Designing a minibinder against a Leptospira STAS domain protein

The site on this STAS domain-containing protein from Leptospira mixes two kinds of chemistry. Its helices expose leucine, valine and phenylalanine side chains, bordered by basic and neutral polar groups. A binder has to cover the oily surface without leaving those polar neighbors stripped of both water and partners.

Target sequence: MARKTKYLSIREIENAYEIQVHSKEYTPEVEDEITSVIAMLFFQTRSHIQLDVTSLNSIPQAFLTQILRLAKDLRMKKRVLVLLGVPYSVYFVLQRFQLLSLFFQTKEGMIRKKFHNPLLAKEESQG

Starting binder, 87 residues: GKSESKLIKKMSKLFKNPDDDETKKELKKLKKKYESLKKRVKEYFKEIEKYLKSKGLDDDEEFKEIKKYFWVILGVLKDEIDDYLNN

Co-folded model of the target and the binder:
Amino acid sequence: MARKTKYLSIREIENAYEIQVHSKEYTPEVEDEITSVIAMLFFQTRSHIQLDVTSLNSIPQAFLTQILRLAKDLRMKKRVLVLLGVPYSVYFVLQRFQLLSLFFQTKEGMIRKKFHNPLLAKEESQG
Amino acid sequence: GKSESKLIKKMSKLFKNPDDDETKKELKKLKKKYESLKKRVKEYFKEIEKYLKSKGLDDDEEFKEIKKYFWVILGVLKDEIDDYLNN
Repeated sequence: MARKTKYLSIREIENAYEIQVHSKEYTPEVEDEITSVIAMLFFQTRSHIQLDVTSLNSIPQAFLTQILRLAKDLRMKKRVLVLLGVPYSVYFVLQRFQLLSLFFQTKEGMIRKKFHNPLLAKEESQG
Repeated sequence: GKSESKLIKKMSKLFKNPDDDETKKELKKLKKKYESLKKRVKEYFKEIEKYLKSKGLDDDEEFKEIKKYFWVILGVLKDEIDDYLNN
């Protein structure tokens, strides 16, 4: 049974749990809810995790840190994190660090915004 | 340039594959170059800032976000690798 909390939708899909964030802001309440759900899914299931952050206006530094650690921890258990709906700036840096392989790659889903600056897009093609 | 990319590649490789003894050994040798890496990255960002300013794109918000996330990710890698190498 798919269930919404106050700020998240959580449902089981084939071989994964989908978490969808339904807040424009990463408030302490949203952070607490995400952290609790991630911990529950990580320790109480063997499933992959899909995290959709499209609704967030920005990805705070603390959340990006949490996402990277989750991706690594899942990978060590032979599980994957699917990350959807990040700003292109996040994708660009992950690519430069060669960390995209921590995630299951769905090109159409990971990025929600394009660069507005064509000169920075040119840097991407060279990197 | 290329030396920064090599160190970053090794940090990312160990982060992704913590049981890789060859990368772990090489990264211990390269760890002393971390402050030099930070300095060269700051110089690289200054070069990009000069280029953007010459095109009238001073204070670009997407570039500010890229710098922010670059330092966040580099810090995460440094912290996790330090913990791993000290255990």

All structures and binding outcomes here are computed, and none is measured. The binder meets the target mainly through helices 1 and 3. Each design makes one or more swaps in the template, the best binder so far, and is judged against it.

1. F63Y, within the binding region, is predicted to have a neutral influence on binding. In helix 3, either ring rests against target L120. The added hydroxyl finds no partner on the target but appears to cost little, so the template keeps its phenylalanine.

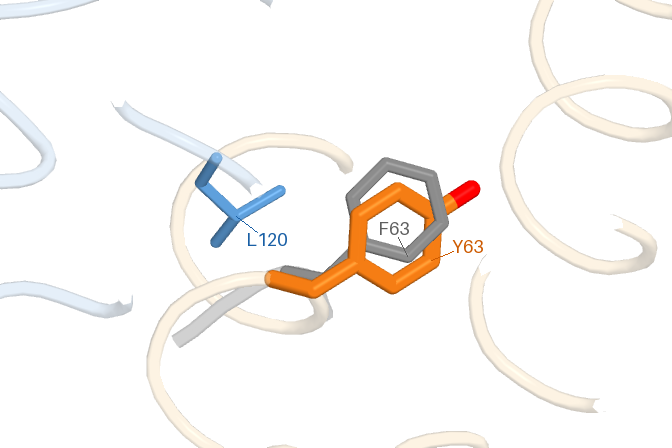
The F63Y swap beside target L120, with the old side chain in gray, the new one in orange and target residues in blue. Only one of the repeated predictions is pictured each time, with dashes for its possible hydrogen bonds; some don't hold up in repeat predictions, and the text doesn't count them.

2. In the V72A variant, predicted recognition of the target is intact. Alanine still reaches target Q61 from helix 3, although binder K68 loses touch with that residue. Valine's extra methyl groups seem to add little beside this polar side chain. The template is unchanged.

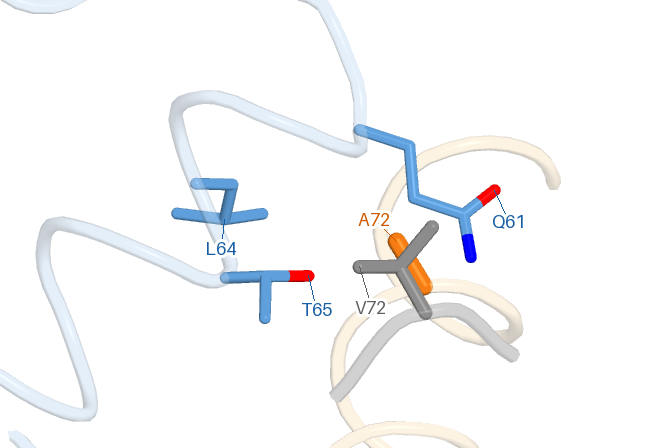
The V72A swap with target Q61, L64 and T65.

3. For predicted binding, F15A is strongly detrimental and is discarded. The helix 1 phenylalanine lies against target K72 and L102, whereas alanine keeps no steady contact. Nearby, binder S12 loses its hydrogen bond to the backbone of target F97, and K9 parts from target Q98. The ring probably steadies this whole stretch of helix.

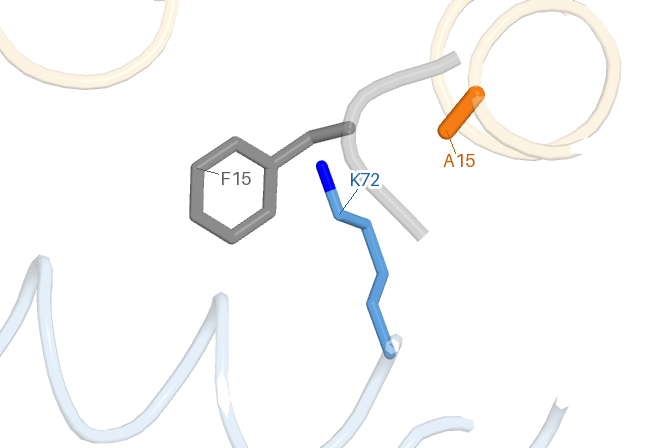
The F15A swap near target K72, with the old binder laid onto the new pose.

4. F15M + Y44G + L77A is predicted to strongly disfavor binding and is dropped. No reliable complex emerges, so only the old contacts can guide us. Besides the F15 ring, the swaps remove Y44's hydrogen bond from helix 2 to target E123 and the helix 3 leucine that covers target F97 and L99. Lost hydrophobic burial is a plausible cause, but the blame cannot be divided.

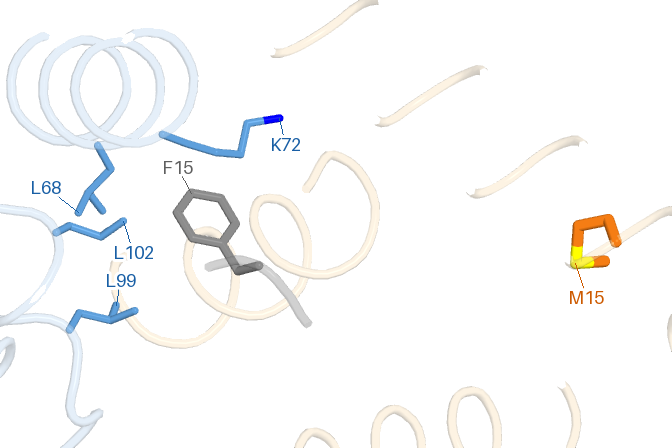
The F15M swap among target L68, K72, L99 and L102, with the variant laid onto the earlier design's pose.

5. In the K68H variant, modelled recognition is essentially intact. The helix 3 lysine leans on target Q61, while histidine has no lasting partner. Other contacts shift in both directions, and the lysine's own contribution looks small. The template stands.

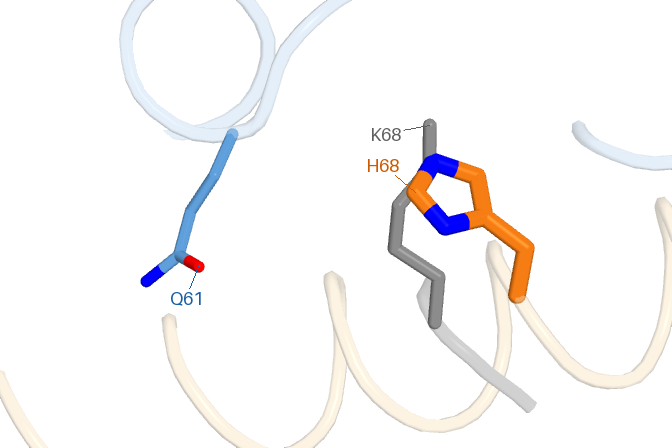
The K68H swap near target Q61.

6. For predicted binding, Y69S is detrimental and is not kept. From helix 3, tyrosine spans target I59, L64, S89, V90 and V93, and hydrogen-bonds to the I59 backbone. Serine bonds to S89 and still touches V93 but falls short of the rest. A small polar group apparently cannot replace a ring that both buries surface and delivers a distant hydroxyl.

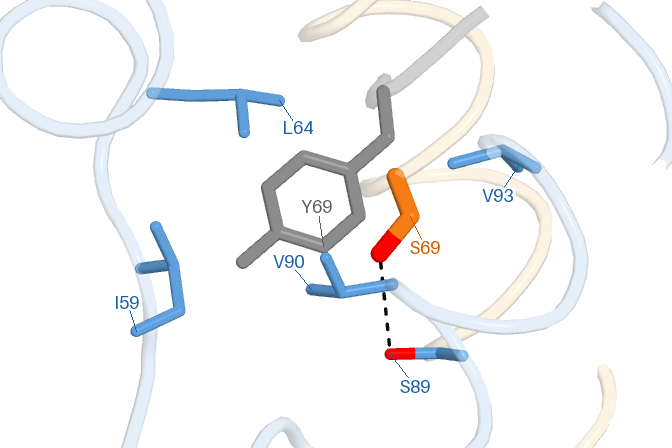
The Y69S swap with target I59, L64, S89, V90 and V93.

7. K16F + Y44A + L74V is expected to disfavor binding, so the template stays. K16, in helix 1, lies along target L99 and L102 and hydrogen-bonds to S101 and the Q98 backbone, while its own backbone bonds to R75. Phenylalanine keeps the leucine contacts and touches target K72 and R75, but makes none of those bonds. Alanine gives up the bond to target E123, and valine still meets target F97. The missing hydrogen bonds may explain the decline, though no swap is tested alone.

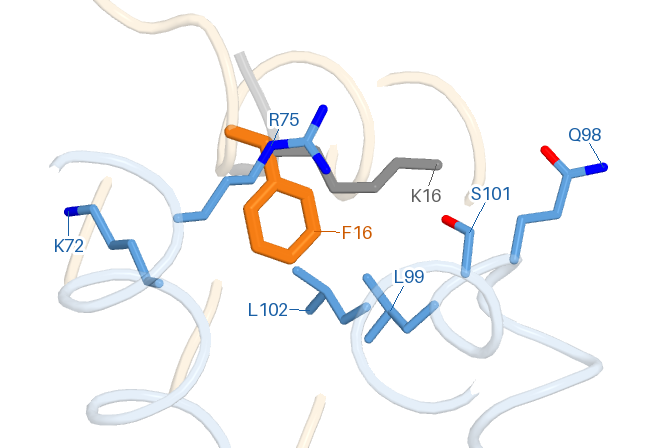
The K16F swap with target K72, R75, Q98, L99, S101 and L102.

8. In the I73Q variant, predicted recognition is far poorer, and the swap is rejected. This helix 3 isoleucine sits among target L64, L68, V93, L94 and F97. With glutamine, the complex cannot be placed with confidence. The likely reason is that an amide gives up water in this nonpolar pocket and finds little to bond with.

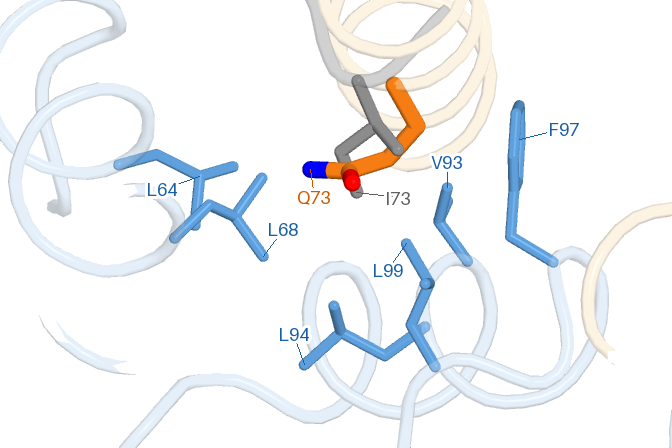
The I73Q swap among target L64, L68, V93, L94, F97 and L99, with the variant laid onto the earlier design's pose.

9. For predicted binding, Y51H is neutral. The helix 2 tyrosine only grazes target L119, and histidine makes no steady contact, so there seems to be little to lose here. The template is unchanged.

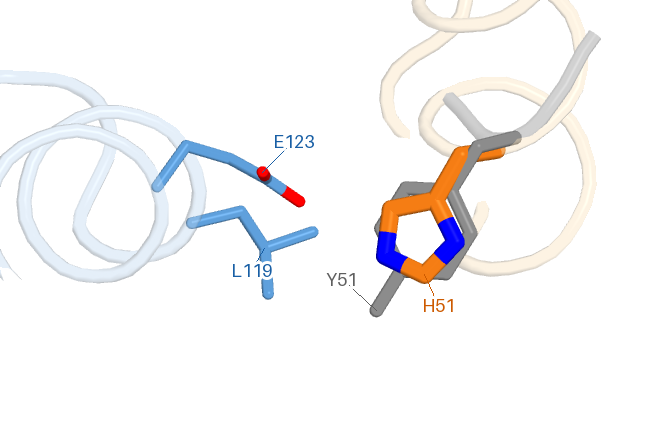
The Y51H swap near target L119 and E123.

10. D60Q, in the loop before helix 3, is predicted to favor binding, and this design becomes the template. Aspartate brushes target N117 and L120, while glutamine brushes only N117. Binder F15 also gains target L68, but it does so in designs 5 and 6 without any net benefit. The contacts do not explain why this neutral amide helps.

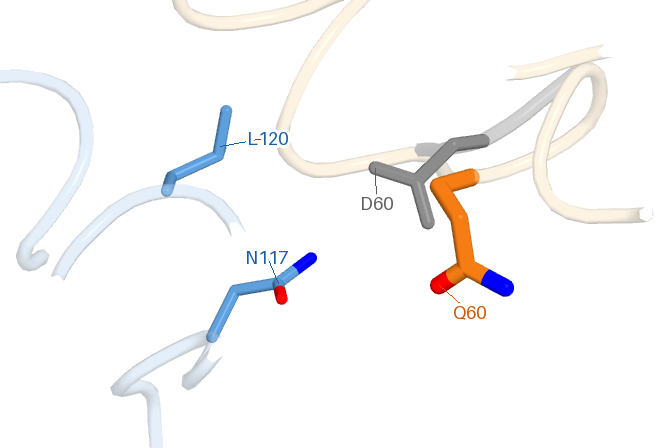
The D60Q swap near target N117 and L120.

11. In the F70S variant, computed recognition is poorer, so phenylalanine stays. Its ring reaches from helix 3 to target V93 and F97, whereas serine retains only F97. Binder I73 also loses target L64, and L77 loses F97. The ring probably helps its neighbors seal the hydrophobic patch.

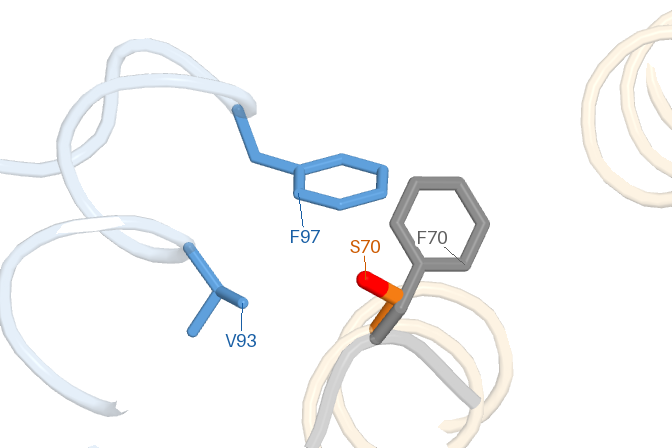
The F70S swap with target V93 and F97.

12. For predicted binding, N17D + P18R + E80G is detrimental and is set aside. In the loop after helix 1, aspartate turns a glancing contact with target R75 into a salt bridge. Arginine, however, replaces proline's contact with target M76 and brings positive charge close to target K72. In helix 3, glycine erases E80's salt bridges to target R69 and K72. A poorer overall charge match is a reasonable inference, though glycine may also weaken the helix.

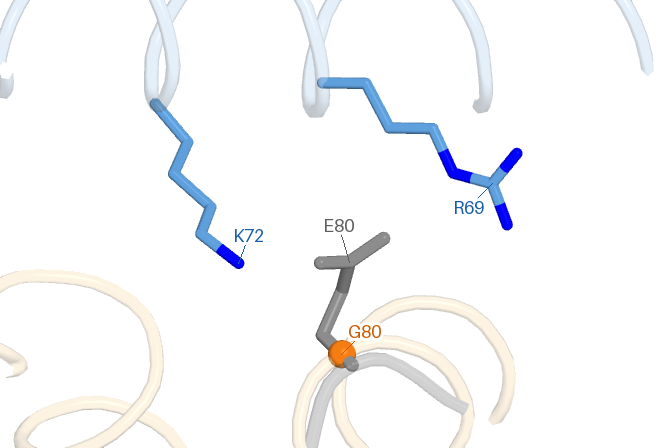
The E80G swap near target R69 and K72.

13. E62A + E65L + D79E, all in helix 3, is predicted to strongly disfavor binding and is discarded. In the template, E62 hydrogen-bonds to target N117, E65 hydrogen-bonds to target S89, and D79 pairs with target R69. The variant yields no trustworthy pose. Alanine and leucine side chains cannot make those bonds, and glutamate keeps the charge at a longer reach, but which change matters is unresolved.

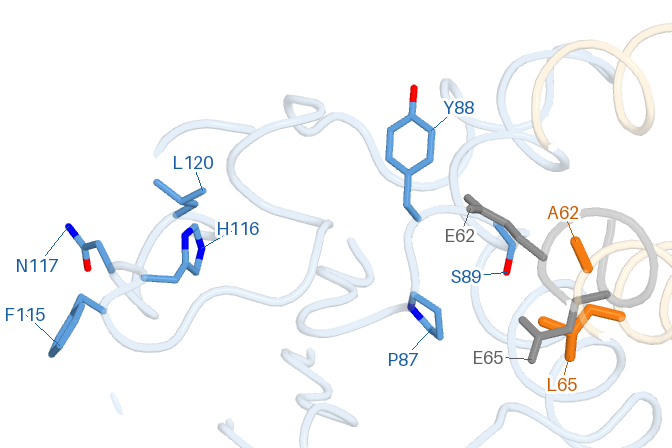
The E62A + E65L swaps near target P87, Y88, S89, F115, H116, N117 and L120.

14. In the K16D + L57Q + Y69N variant, predicted recognition is far poorer, and the template stands. Aspartate forms a salt bridge with target R75 but gives up lysine's hydrogen bonds and leucine contacts. The loop glutamine loses leucine's hold on target L119. Asparagine bonds to target S89 and still touches L64, V90 and V93, but misses I59. As in design 6, new polar contacts seem not to repay the loss of a longer side chain's reach, although here the swaps cannot be separated.

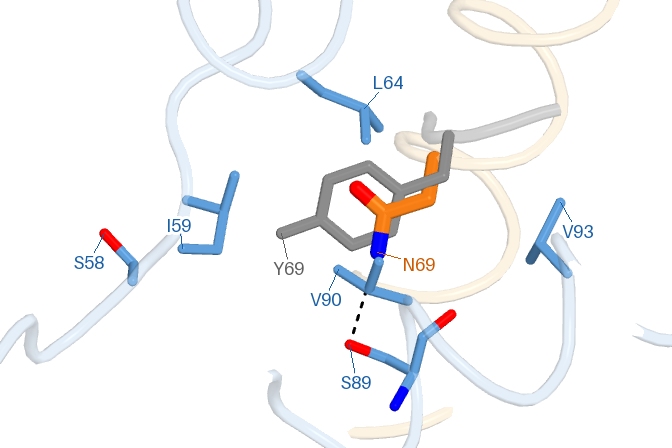
The Y69N swap with target S58, I59, L64, S89, V90 and V93.

15. For predicted binding, I66L + V72T + L74I is detrimental and is not adopted. All lie in helix 3. I66 contacts target S89, F92, V93 and L120, while leucine retains only F92. Threonine keeps valine's contacts with target Q61 and L64 and adds a hydrogen bond to Q61, and I74 still meets target F97. Altered branching at position 66 is a plausible but unproven culprit.

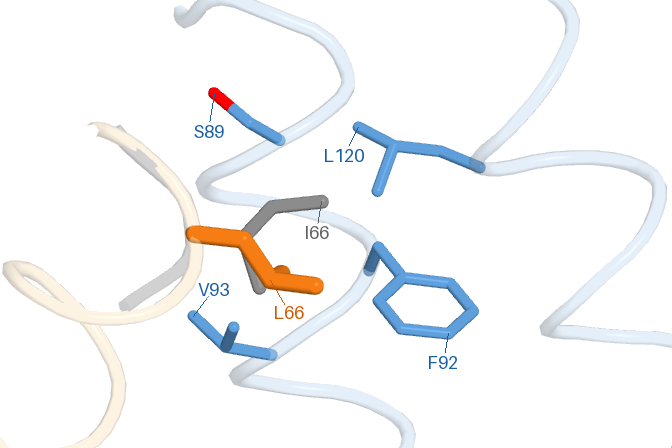
The I66L swap with target S89, F92, V93 and L120.

16. Y44D + V72T + Y84R is predicted to favor binding, and this design becomes the template. Threonine again hydrogen-bonds to target Q61 while staying against L64, a sensible fit where polar and oily surfaces meet. Position 44 has no steady contact before or after the swap, and arginine loses Y84's slight touch on target K72. The new bond is an attractive explanation, but V72T is also present in design 15 and is never tested alone.

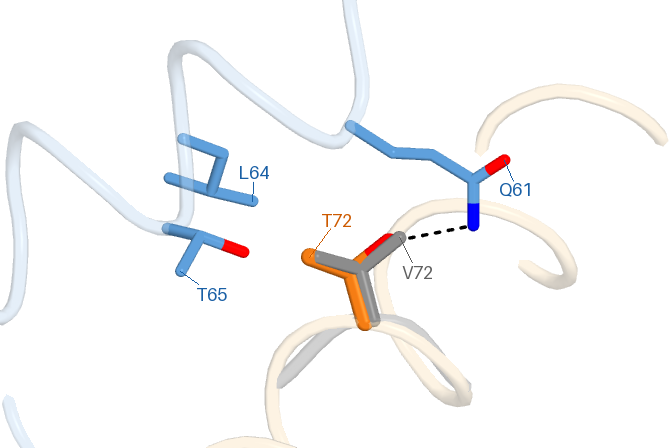
The V72T swap with target Q61, L64 and T65.

Design 16 is the best overall. It carries Y44D + D60Q + V72T + Y84R, has a confidently modelled interface and is predicted to bind far better than the starting binder.

Final binder: GKSESKLIKKMSKLFKNPDDDETKKELKKLKKKYESLKKRVKEDFKEIEKYLKSKGLDDQEEFKEIKKYFWTILGVLKDEIDDRLNN

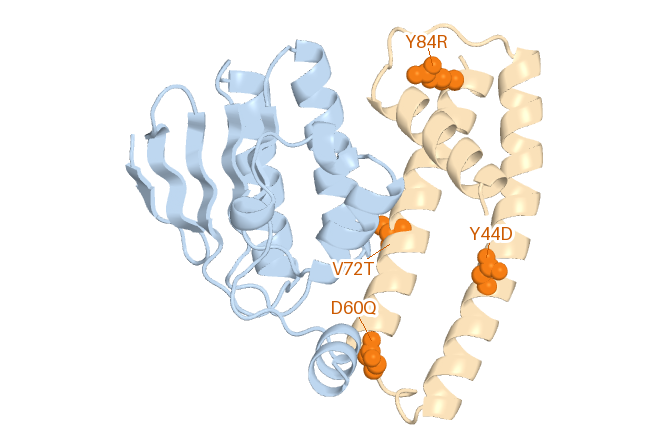
The whole final complex, with the target in pale blue, the binder in pale orange and the side chains that differ from the start as orange spheres.

The predictions favor a binder that covers this target's hydrophobic patch with well-fitted nonpolar side chains. The clearest cases are isoleucine at binder position 73, facing target L64, V93, L94 and F97, and large rings at positions 15 and 70. Position 69 favors tyrosine, which combines burial with a hydrogen bond to the target I59 backbone. Shrinking these side chains, or putting an amide at 73, is best avoided.

Combined swaps give weaker support for keeping I66 and L77 on the patch, lysine at 16 for its reach and hydrogen bonding, and glutamates at 62 and 65 opposite target N117 and S89. They also suggest keeping acids at 79 and 80 and avoiding positive charge near target K72. Glutamine is favored over aspartate at 60, and threonine suits 72, while positions 51, 63 and 68 tolerate the swaps tried. Around the rim, the predictions favor polar partners that leave the central packing intact.